Scientist: The target is an HTH arsR-type domain-containing protein from Pontiella desulfatans.

Target sequence: MIAQPTRLTLLRALISHPECTVSGLAEAIHVSKGVASTNLRAINARGLITSRQAGKYVFYSAQANPHVDNAPEILEALEAAFSAGMSNGQIIHCATAFTNRRRIEIVRVLRHGVRSLRGLLIETDIPHPALHRHLRKLTRRDVVFQEDSLYSLKTPAHPFAGVLLEIATA

Starting minibinder sequence: SREFWRALRRLIFLLFGASPFQFLRRARRGDGDFSDEERELFDNFLDLAEDFEDDEEFEEFLREDE

Structure prediction before any mutation:
């Protein structure tokens, strides 16, 4: 059995509650306290949650660190995604559209209008095989719409993808 | 920002945790009654791994996640 993305599952649990202990979160998502503790520290390092210590207990809250770039916007977008009923898989699927500089450049070009494959080749300077691969990934994630040989930006089905697109192309 | 894709890449890979390695271990054992969701998560992991430019960058990223 493949484990769920533990860190995203922990974040869901935290957003549903004002403040949680490590032990409470571990029990809620059915992992060991050690697994929960390690993953919570990793999320905290990225600025998406905060911690405080009270005696022997550590408490976490879904509060963004304002000193980490885009952490408040990302946390707010994730909260909206959870409220909209997006699965962990859907969230990761949307986000992986924007994890590559070349795909972001394609999106920037398409913000200015529809392009043919040749137009994208010229404007992005991406080698032809890589361009095909990136366009396929963007199309499968509903960021790009392809009709015949023309490519355009698609209105995101999920607001979460829209937030990431705006941050990535800013 | 121009560097956001790098931060997002690290964040999303962080959010996977150990899941992809557990998938690979199960697949090698022949325990593969995987749900559509599990398959989708693994496919997204493979797509993310392709975003790294070389094996050294990918291995360094894995060490950072430990």
């Amino acid at each position: 059995m493949i484990a769920q993305p533990t860190r995203l599952t922990l974040l869901r649990a935290l957003i549903s509650h004002p403040e949680c202990t490590v032990s409470g979160l571990a029990e809620a998502i059915h992992v060991s306290k050690g697994v929960a503790s390690t993953n919570l520290r990793a999320i905290n390092a990225r600025g998406l949650i905060t911690s405080r210590q009270a005696g022997k207990y550590v408490f976490y809250s879904a509060q963004a660190n304002p000193h980490v770039d885009n952490a408040p916007e990302i946390l707010e977008a994730l909260e909206a995604a959870f409220s909209a009923g997006m699965s962990n898989g859907q969230i990761i699927h949307c986000a992986t559209a924007f994890t590559n500089r070349r795909r972001i450049e394609i999106v920037r070009v398409l913000r200015h209008g529809v392009r043919s494959l040749r137009g994208l080749l010229i404007e992005t300077d991406i080698p032809h095989p890589a361009l095909h691969r990136h366009l396929r990934k963007l199309t499968r994630r509903d960021v790009v719409f392809q009709e015949d040989s023309l490519y355009s930006l698609k209105t995101p089905a999920h607001p979460f993808a829209g937030v990431l697109l705006e941050i990535a192309t800013a | 920002s121009r560097e956001f894709w790098r931060a997002l890449r690290r964040l999303i890979f962080l959010l996977f945790g150990a899941s992809p390695f557990q998938f690979l271990r199960r697949a090698r054992r022949g325990d593969g009654d995987f749900s559509d969701e599990e398959r989708e998560l693994f496919d997204n992991f493979l797509d993310l791994a392709e975003d790294f430019e070389d094996d050294e960058e990918f291995e360094e990223f894995l060490r950072e996640d430990e």

Colleague: The structures and binding effects we discuss may be plausible, but all are computed rather than measured.

Scientist: I'm tempted to drop the candidate with Glu37 to Tyr and Asp65 to Ser. Would I miss a better binder?

Colleague: No, drop it; predicted binding falls sharply, with no reliable placement on the target. The binder's Glu37, in helix 3, only grazes target Gln4 and Ser87, and its Asp65, in helix 4, has no lasting partner. The contacts don't explain this loss.

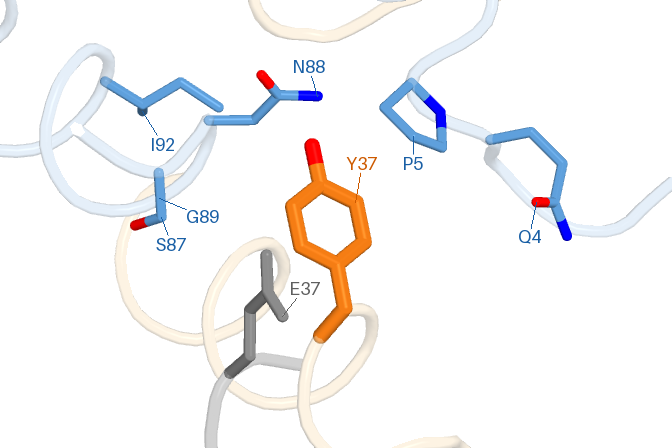
Glu37 to Tyr near target Gln4 and Ser87, with old side chains gray, new ones orange and target residues blue. Dashes in these pictures mark polar contacts in a single prediction; the text counts only contacts that most of the models share.

Scientist: True or false: relative to the template, our best design so far, Asn44 to Ser with Asp51 to Gln would favor binding.

Colleague: False; predicted binding is far weaker, and the docking is uncertain. In helix 3, Asn44 hydrogen-bonds to target His93, while Asp51 hydrogen-bonds to target Thr99 and forms a salt bridge with Arg103. Serine may be too short, and glutamine lacks the charge.

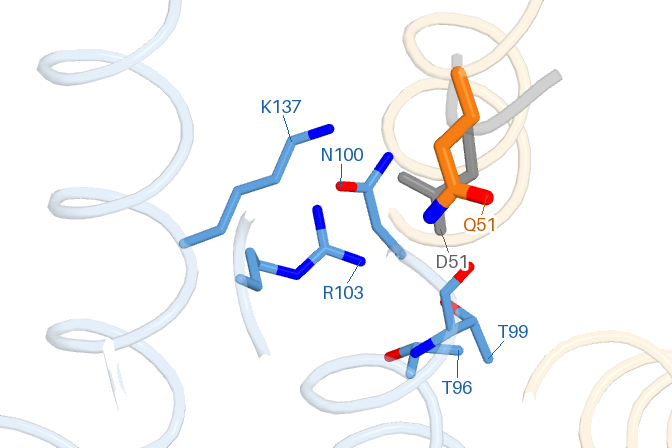
Asp51 to Gln, overlaid on the template's pose, near target Thr99, Asn100 and Arg103.

Scientist: Would the binder do better or worse after Leu15 to Gln and Asp51 to Arg?

Colleague: Much worse, apparently; no convincing complex is predicted. Leu15, in helix 1, rests against target Leu8, a greasy contact ill suited to glutamine. Arginine at 51 would face target Arg103, probably turning attraction into repulsion.

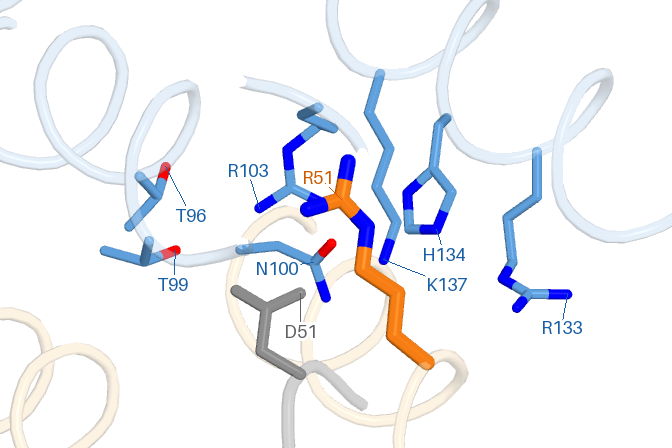
Asp51 to Arg, overlaid on the template's pose, near target Arg103 and Lys137.

Scientist: Is the candidate with Ser19 to Asp and Asp47 to Arg expected to keep, gain or lose binding?

Colleague: Likely to lose it, and its placement is doubtful. Ser19, in helix 2, hydrogen-bonds to the backbone of target Gln4, which aspartate may not reproduce. Asp47 pairs with target Arg141, so arginine would bring like charges together.

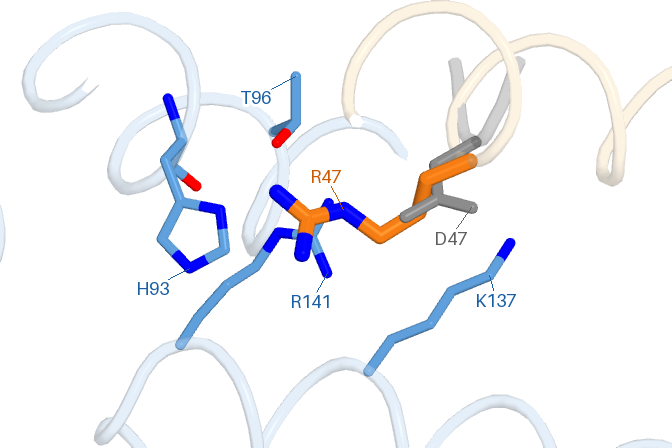
Asp47 to Arg, overlaid on the template's pose, near target Lys137 and Arg141.

Scientist: Explain briefly how Leu11 to Phe with Leu15 to Ile affects binding.

Colleague: It boosts predicted binding, and this becomes the template. Both sit in helix 1. Leu11 touches only target Ile74, whereas phenylalanine also reaches Leu48 and Leu78. Ile15 keeps target Leu8 and adds Ile92. Fuller coverage of this hydrophobic surface probably helps, though the credit can't be divided.

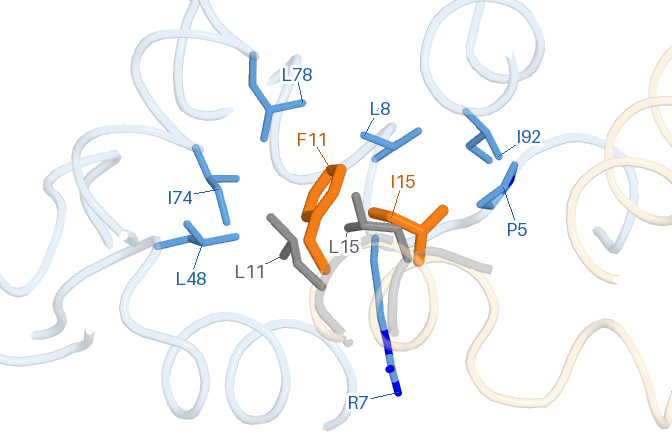
Leu11 to Phe and Leu15 to Ile among target Leu8, Leu48, Ile74, Leu78 and Ile92.

Scientist: Should I expect Gly17 to Asn with Glu40 to Asp to boost binding?

Colleague: No, expect a steep decline, with no dependable pose. Gly17, in a loop, brushes target Arg7, and Glu40, in helix 3, brushes target Gly89 and His93. Such faint contacts explain little; perhaps the loop needs glycine's flexibility.

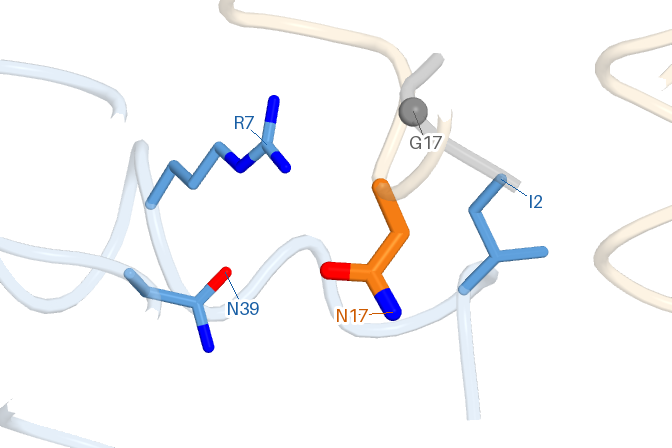
Gly17 to Asn near target Ile2, Arg7 and Asn39.

Scientist: Would I miss a better binder by dropping Phe11 to Ala with Phe16 to Gln?

Colleague: No; predicted binding plunges and the docking becomes uncertain. Alanine can hardly fill Phe11's place among target Leu48, Ile74 and Leu78, and glutamine replaces a ring lying against target Ile92. Both probably sacrifice hydrophobic burial.

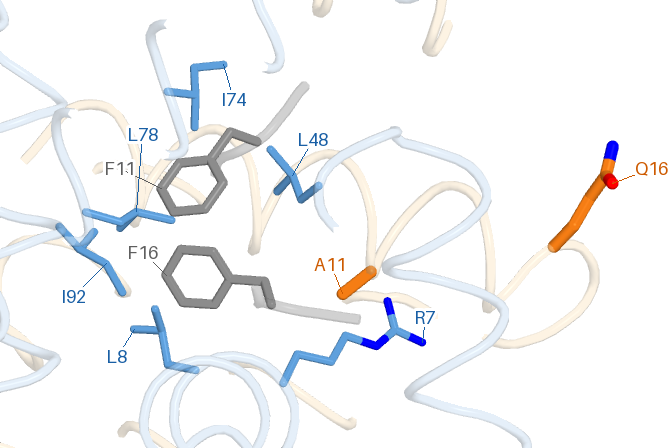
Phe11 to Ala and Phe16 to Gln, overlaid on the template's pose, near target Leu48, Ile74, Leu78 and Ile92.

Scientist: True or false: Ser1 to Thr with Leu8 to Tyr would favor binding.

Colleague: False; the prediction is far worse, without a trustworthy complex. Ser1 only skims the target's C-terminal end. The binder's Leu8 nestles against target Ala95, Phe98 and Thr99, where tyrosine may be too bulky and polar.

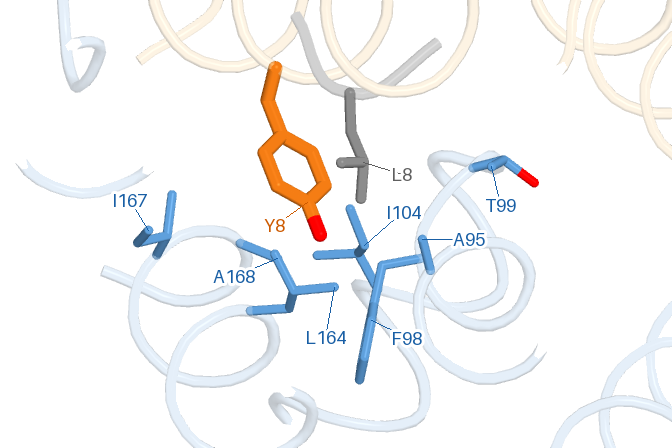
Leu8 to Tyr near target Ala95, Phe98 and Thr99.

Scientist: Better or worse after Phe4 to Tyr and Glu40 to Ser?

Colleague: Worse, in the prediction. Phe4, in helix 1, lies among target Asn70, Ile74, Leu164, Ile167 and Ala168. Tyrosine keeps the last two but trades the others for Ile104 and Arg108, perhaps to accommodate its hydroxyl. The binder shifts, its Trp5 and Leu8 leave target Thr99, and Ser40 has no steady partner.

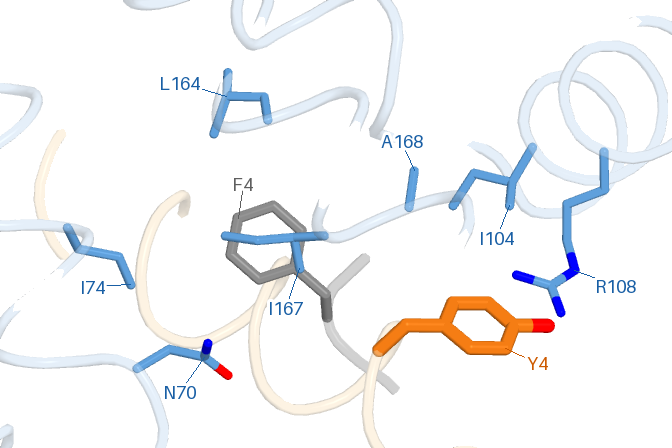
Phe4 to Tyr near target Ile74, Ile104, Arg108 and Ile167.

Scientist: I'd like to learn whether Ile15 to Glu, Asp47 to Glu and Glu50 to Asp together keep, gain or lose binding.

Colleague: They likely lose a great deal, and no pose is convincing. Glu15 would put a charge against target Leu8 and Ile92. The other changes keep their charge but alter their reach, possibly straining the salt bridges to target Arg141 and Lys137.

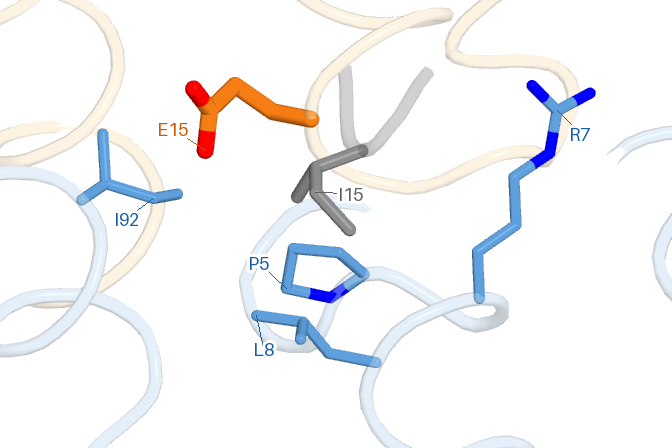
Ile15 to Glu, overlaid on the template's pose, near target Leu8 and Ile92.

Scientist: What do Glu40 to Gln, Asn44 to Asp and Asp55 to His do?

Colleague: They improve predicted binding, so all three enter the template. Gln40 settles against target His93, which glutamate only brushed. Asp44 gives up target Ile92 but keeps the His93 hydrogen bond and adds a salt bridge to Arg141, plausibly a good match for this basic patch. Position 55 stays clear of the target. No change is tested alone.

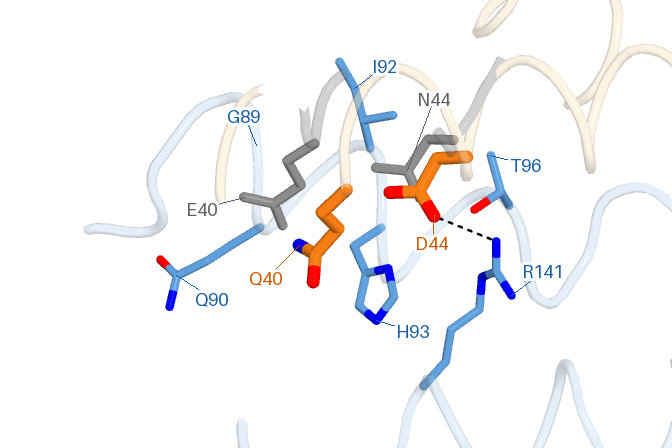
Asn44 to Asp and Glu40 to Gln near target His93 and Arg141.

Scientist: Should I expect a boost from Ile12 to Tyr with Glu50 to Asn?

Colleague: No, expect a large decline. Ile12, in helix 1, sits against target Ala95; tyrosine meets Thr96 instead, and the binder shifts. Neutral Asn50 loses the salt bridge to target Lys137. Crowding and lost attraction could both contribute.

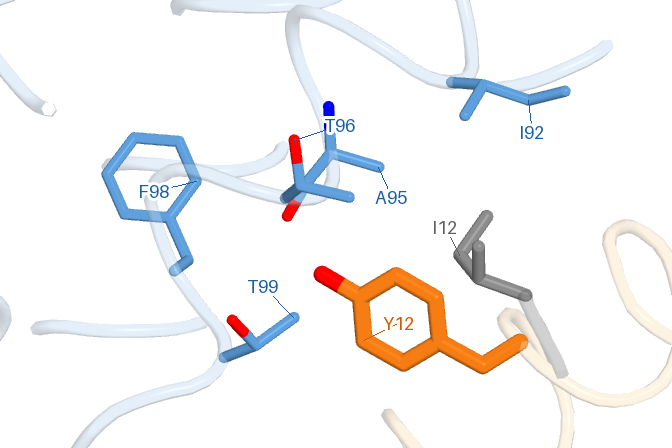
Ile12 to Tyr near target Ala95 and Thr96.

Scientist: I'm inclined to drop Ile12 to Tyr with Leu14 to Trp. Would I miss anything?

Colleague: No, predicted binding is far weaker. Tyr12 now meets target Ile91 and Ala95. Trp14 keeps Leu14's contact with target Arg46 and backbone hydrogen bond to Arg7, but loses side-chain contact with Arg7 and Ala42. The binder's Phe4 and Ile15 lose contacts too, suggesting the added bulk unseats helix 1.

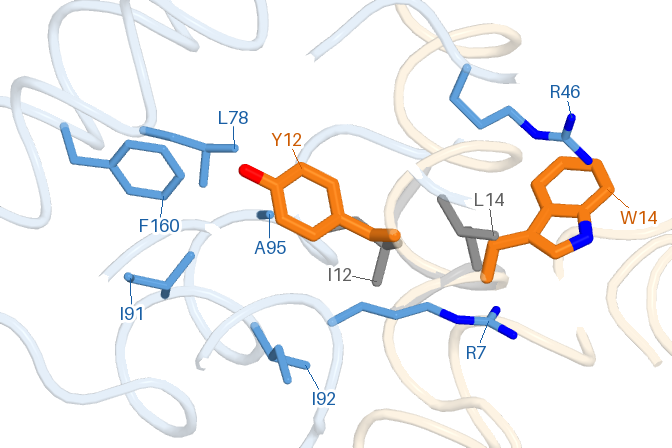
Leu14 to Trp and Ile12 to Tyr near target Arg7, Arg46, Ile91 and Ala95.

Scientist: True or false: Glu3 to Met with Asp65 to Asn would favor binding.

Colleague: False; predicted binding is about the same, so the template stays. Either residue at 3 only grazes target Asn70. Asn65 loses the salt bridge that Asp65 makes with target Arg46 in this template, so that pairing seems dispensable.

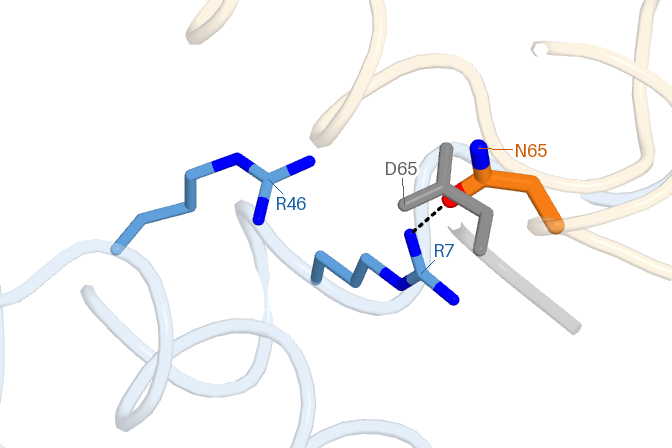
Asp65 to Asn near target Arg7 and Arg46.

Scientist: Would binding be better or worse after Gln40 to Asn and Asp44 to Phe?

Colleague: Far worse, by the prediction. The shorter Asn40 no longer reaches target His93. Phe44 touches target Ile92 but forfeits the His93 hydrogen bond and Arg141 salt bridge, which a greasy contact apparently can't replace.

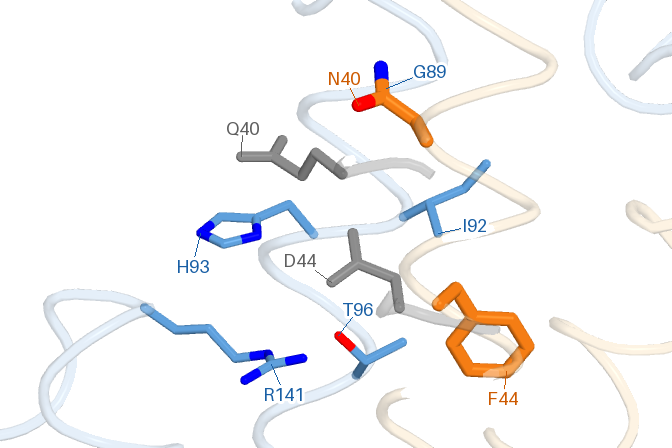
Asp44 to Phe and Gln40 to Asn near target Ile92, His93 and Arg141.

Scientist: Is Trp5 to Leu with Gly17 to Asp and Asp51 to Thr expected to keep, gain or lose binding?

Colleague: Likely to lose heavily, even though Asp17 gains a salt bridge to target Arg7. Leu5 touches target Thr99, Asn100 and Arg101 as tryptophan does, with a smaller side chain. Thr51 loses the hydrogen bonds to target Thr99 and Asn100 and the Arg103 salt bridge. That is a plausible cause, since every candidate replacing Asp51 fares badly, though always alongside other changes.

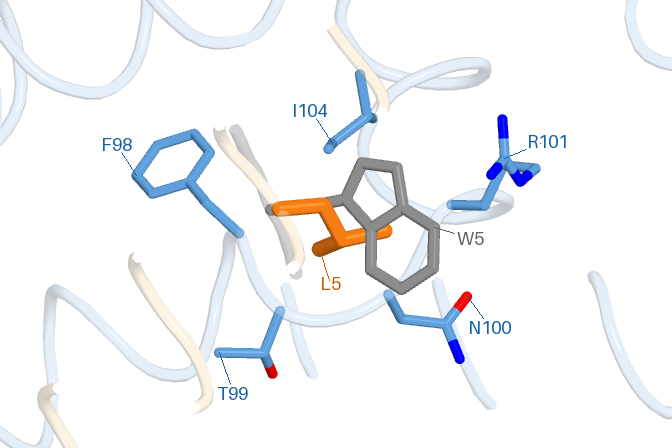
Trp5 to Leu near target Thr99, Asn100 and Arg101.

Scientist: Explain how Phe11 to Val, Ile15 to Trp and Arg26 to Lys affect binding.

Colleague: They severely erode predicted binding. Val11 retains only target Ile74 from phenylalanine's hydrophobic cluster. Trp15 keeps target Leu8 and Ile92 but trades Arg7 for Pro5, and Lys26 loses the hydrogen bond to target Met1's backbone. The binder shifts and its Phe4 leaves several partners, perhaps because helix 1 now has its bulk in the wrong place.

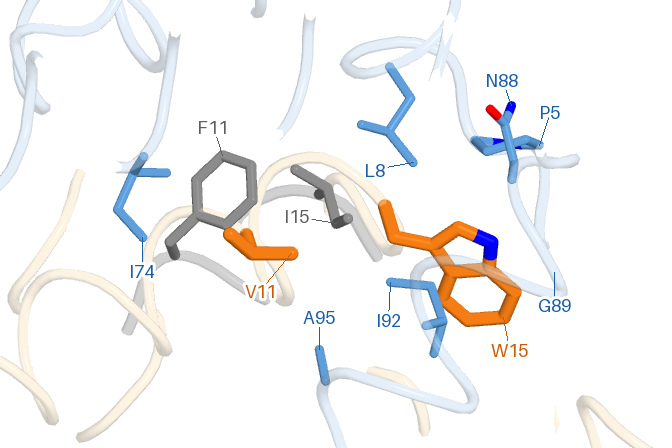
Ile15 to Trp and Phe11 to Val near target Pro5, Leu8, Ile74 and Ile92.

Scientist: Should I expect Leu14 to Ala with Glu57 to Leu to boost binding?

Colleague: Yes, a boost is likely, and both join the template. Ala14 loses side-chain contact with target Arg7 and Ala42, but keeps the backbone hydrogen bond to Arg7 and still touches Arg46. The binder's Glu64 gains a salt bridge to Arg7, perhaps given room by alanine, while Asp65 loses its own to Arg46. Position 57 never settles against the target, so any effect there is presumably indirect.

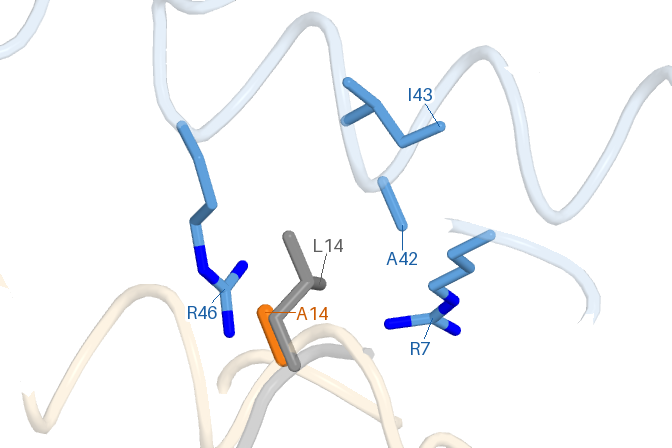
Leu14 to Ala near target Arg7, Ala42 and Arg46.

Scientist: I'm tempted to drop Leu8 to Ala with Phe13 to Ser. Would I miss a better binder?

Colleague: No, drop it; predicted binding falls steeply and the placement is unreliable. Alanine probably leaves a gap against target Ala95, Phe98 and Thr99. With tyrosine also faring poorly, position 8 seems to suit leucine's size. Phe13 has no lasting target contact but might support the binder's fold.

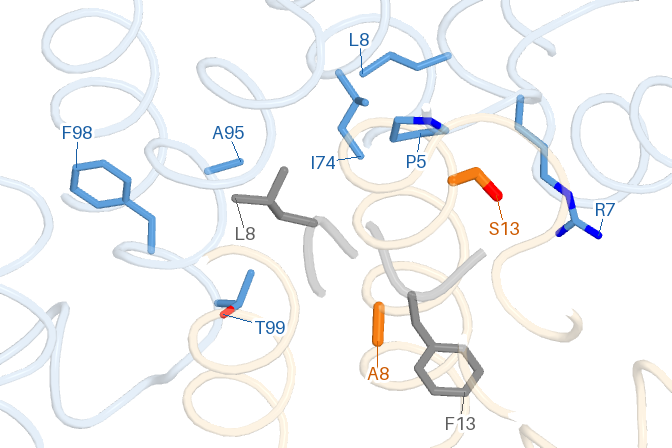
Leu8 to Ala and Phe13 to Ser, overlaid on the template's pose, near target Ala95, Phe98 and Thr99.

Scientist: Which design is best overall?

Colleague: The one carrying Leu11 to Phe, Leu14 to Ala, Leu15 to Ile, Glu40 to Gln, Asn44 to Asp, Asp55 to His and Glu57 to Leu. It is predicted to bind far better than the start, with a confidently modelled interface.

Its sequence: SREFWRALRRFIFAIFGASPFQFLRRARRGDGDFSDEERQLFDDFLDLAEDFEDHELFEEFLREDE

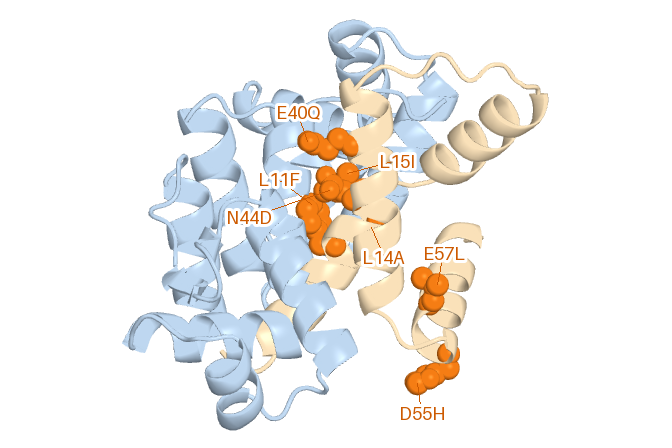
The whole final complex, with the target pale blue, the binder pale orange and side chains that differ from the start as orange spheres.

Scientist: So what does this target want from a binder?

Colleague: The predictions favor a closely fitted hydrophobic face on helix 1. That means phenylalanine at 4 near target Ile74 and Ile167, tryptophan at 5 over Thr99 to Arg101, and phenylalanine at 11 against Leu48, Ile74 and Leu78. Mid-sized aliphatic residues suit 8, 12 and 15, with phenylalanine at 16 beside target Ile92 and a small residue at 14 beside Arg7 and Arg46.

On helix 3, they favor acids facing the target's basic residues: Asp44 and Asp47 for Arg141, Glu50 for Lys137 and Asp51 for Arg103, with Gln40 against His93. Helix 4 adds Glu60 and Glu64 for target Arg46, the latter also reaching Arg7.

Since the changes come in groups, single-position preferences are inferences. Still, the predictions argue against neutralizing or reversing the helix 3 salt bridges, replacing Gly17, shrinking 8 or 11, putting polar residues at 15 or 16, and crowding 8, 12, 14 or 15 with large rings.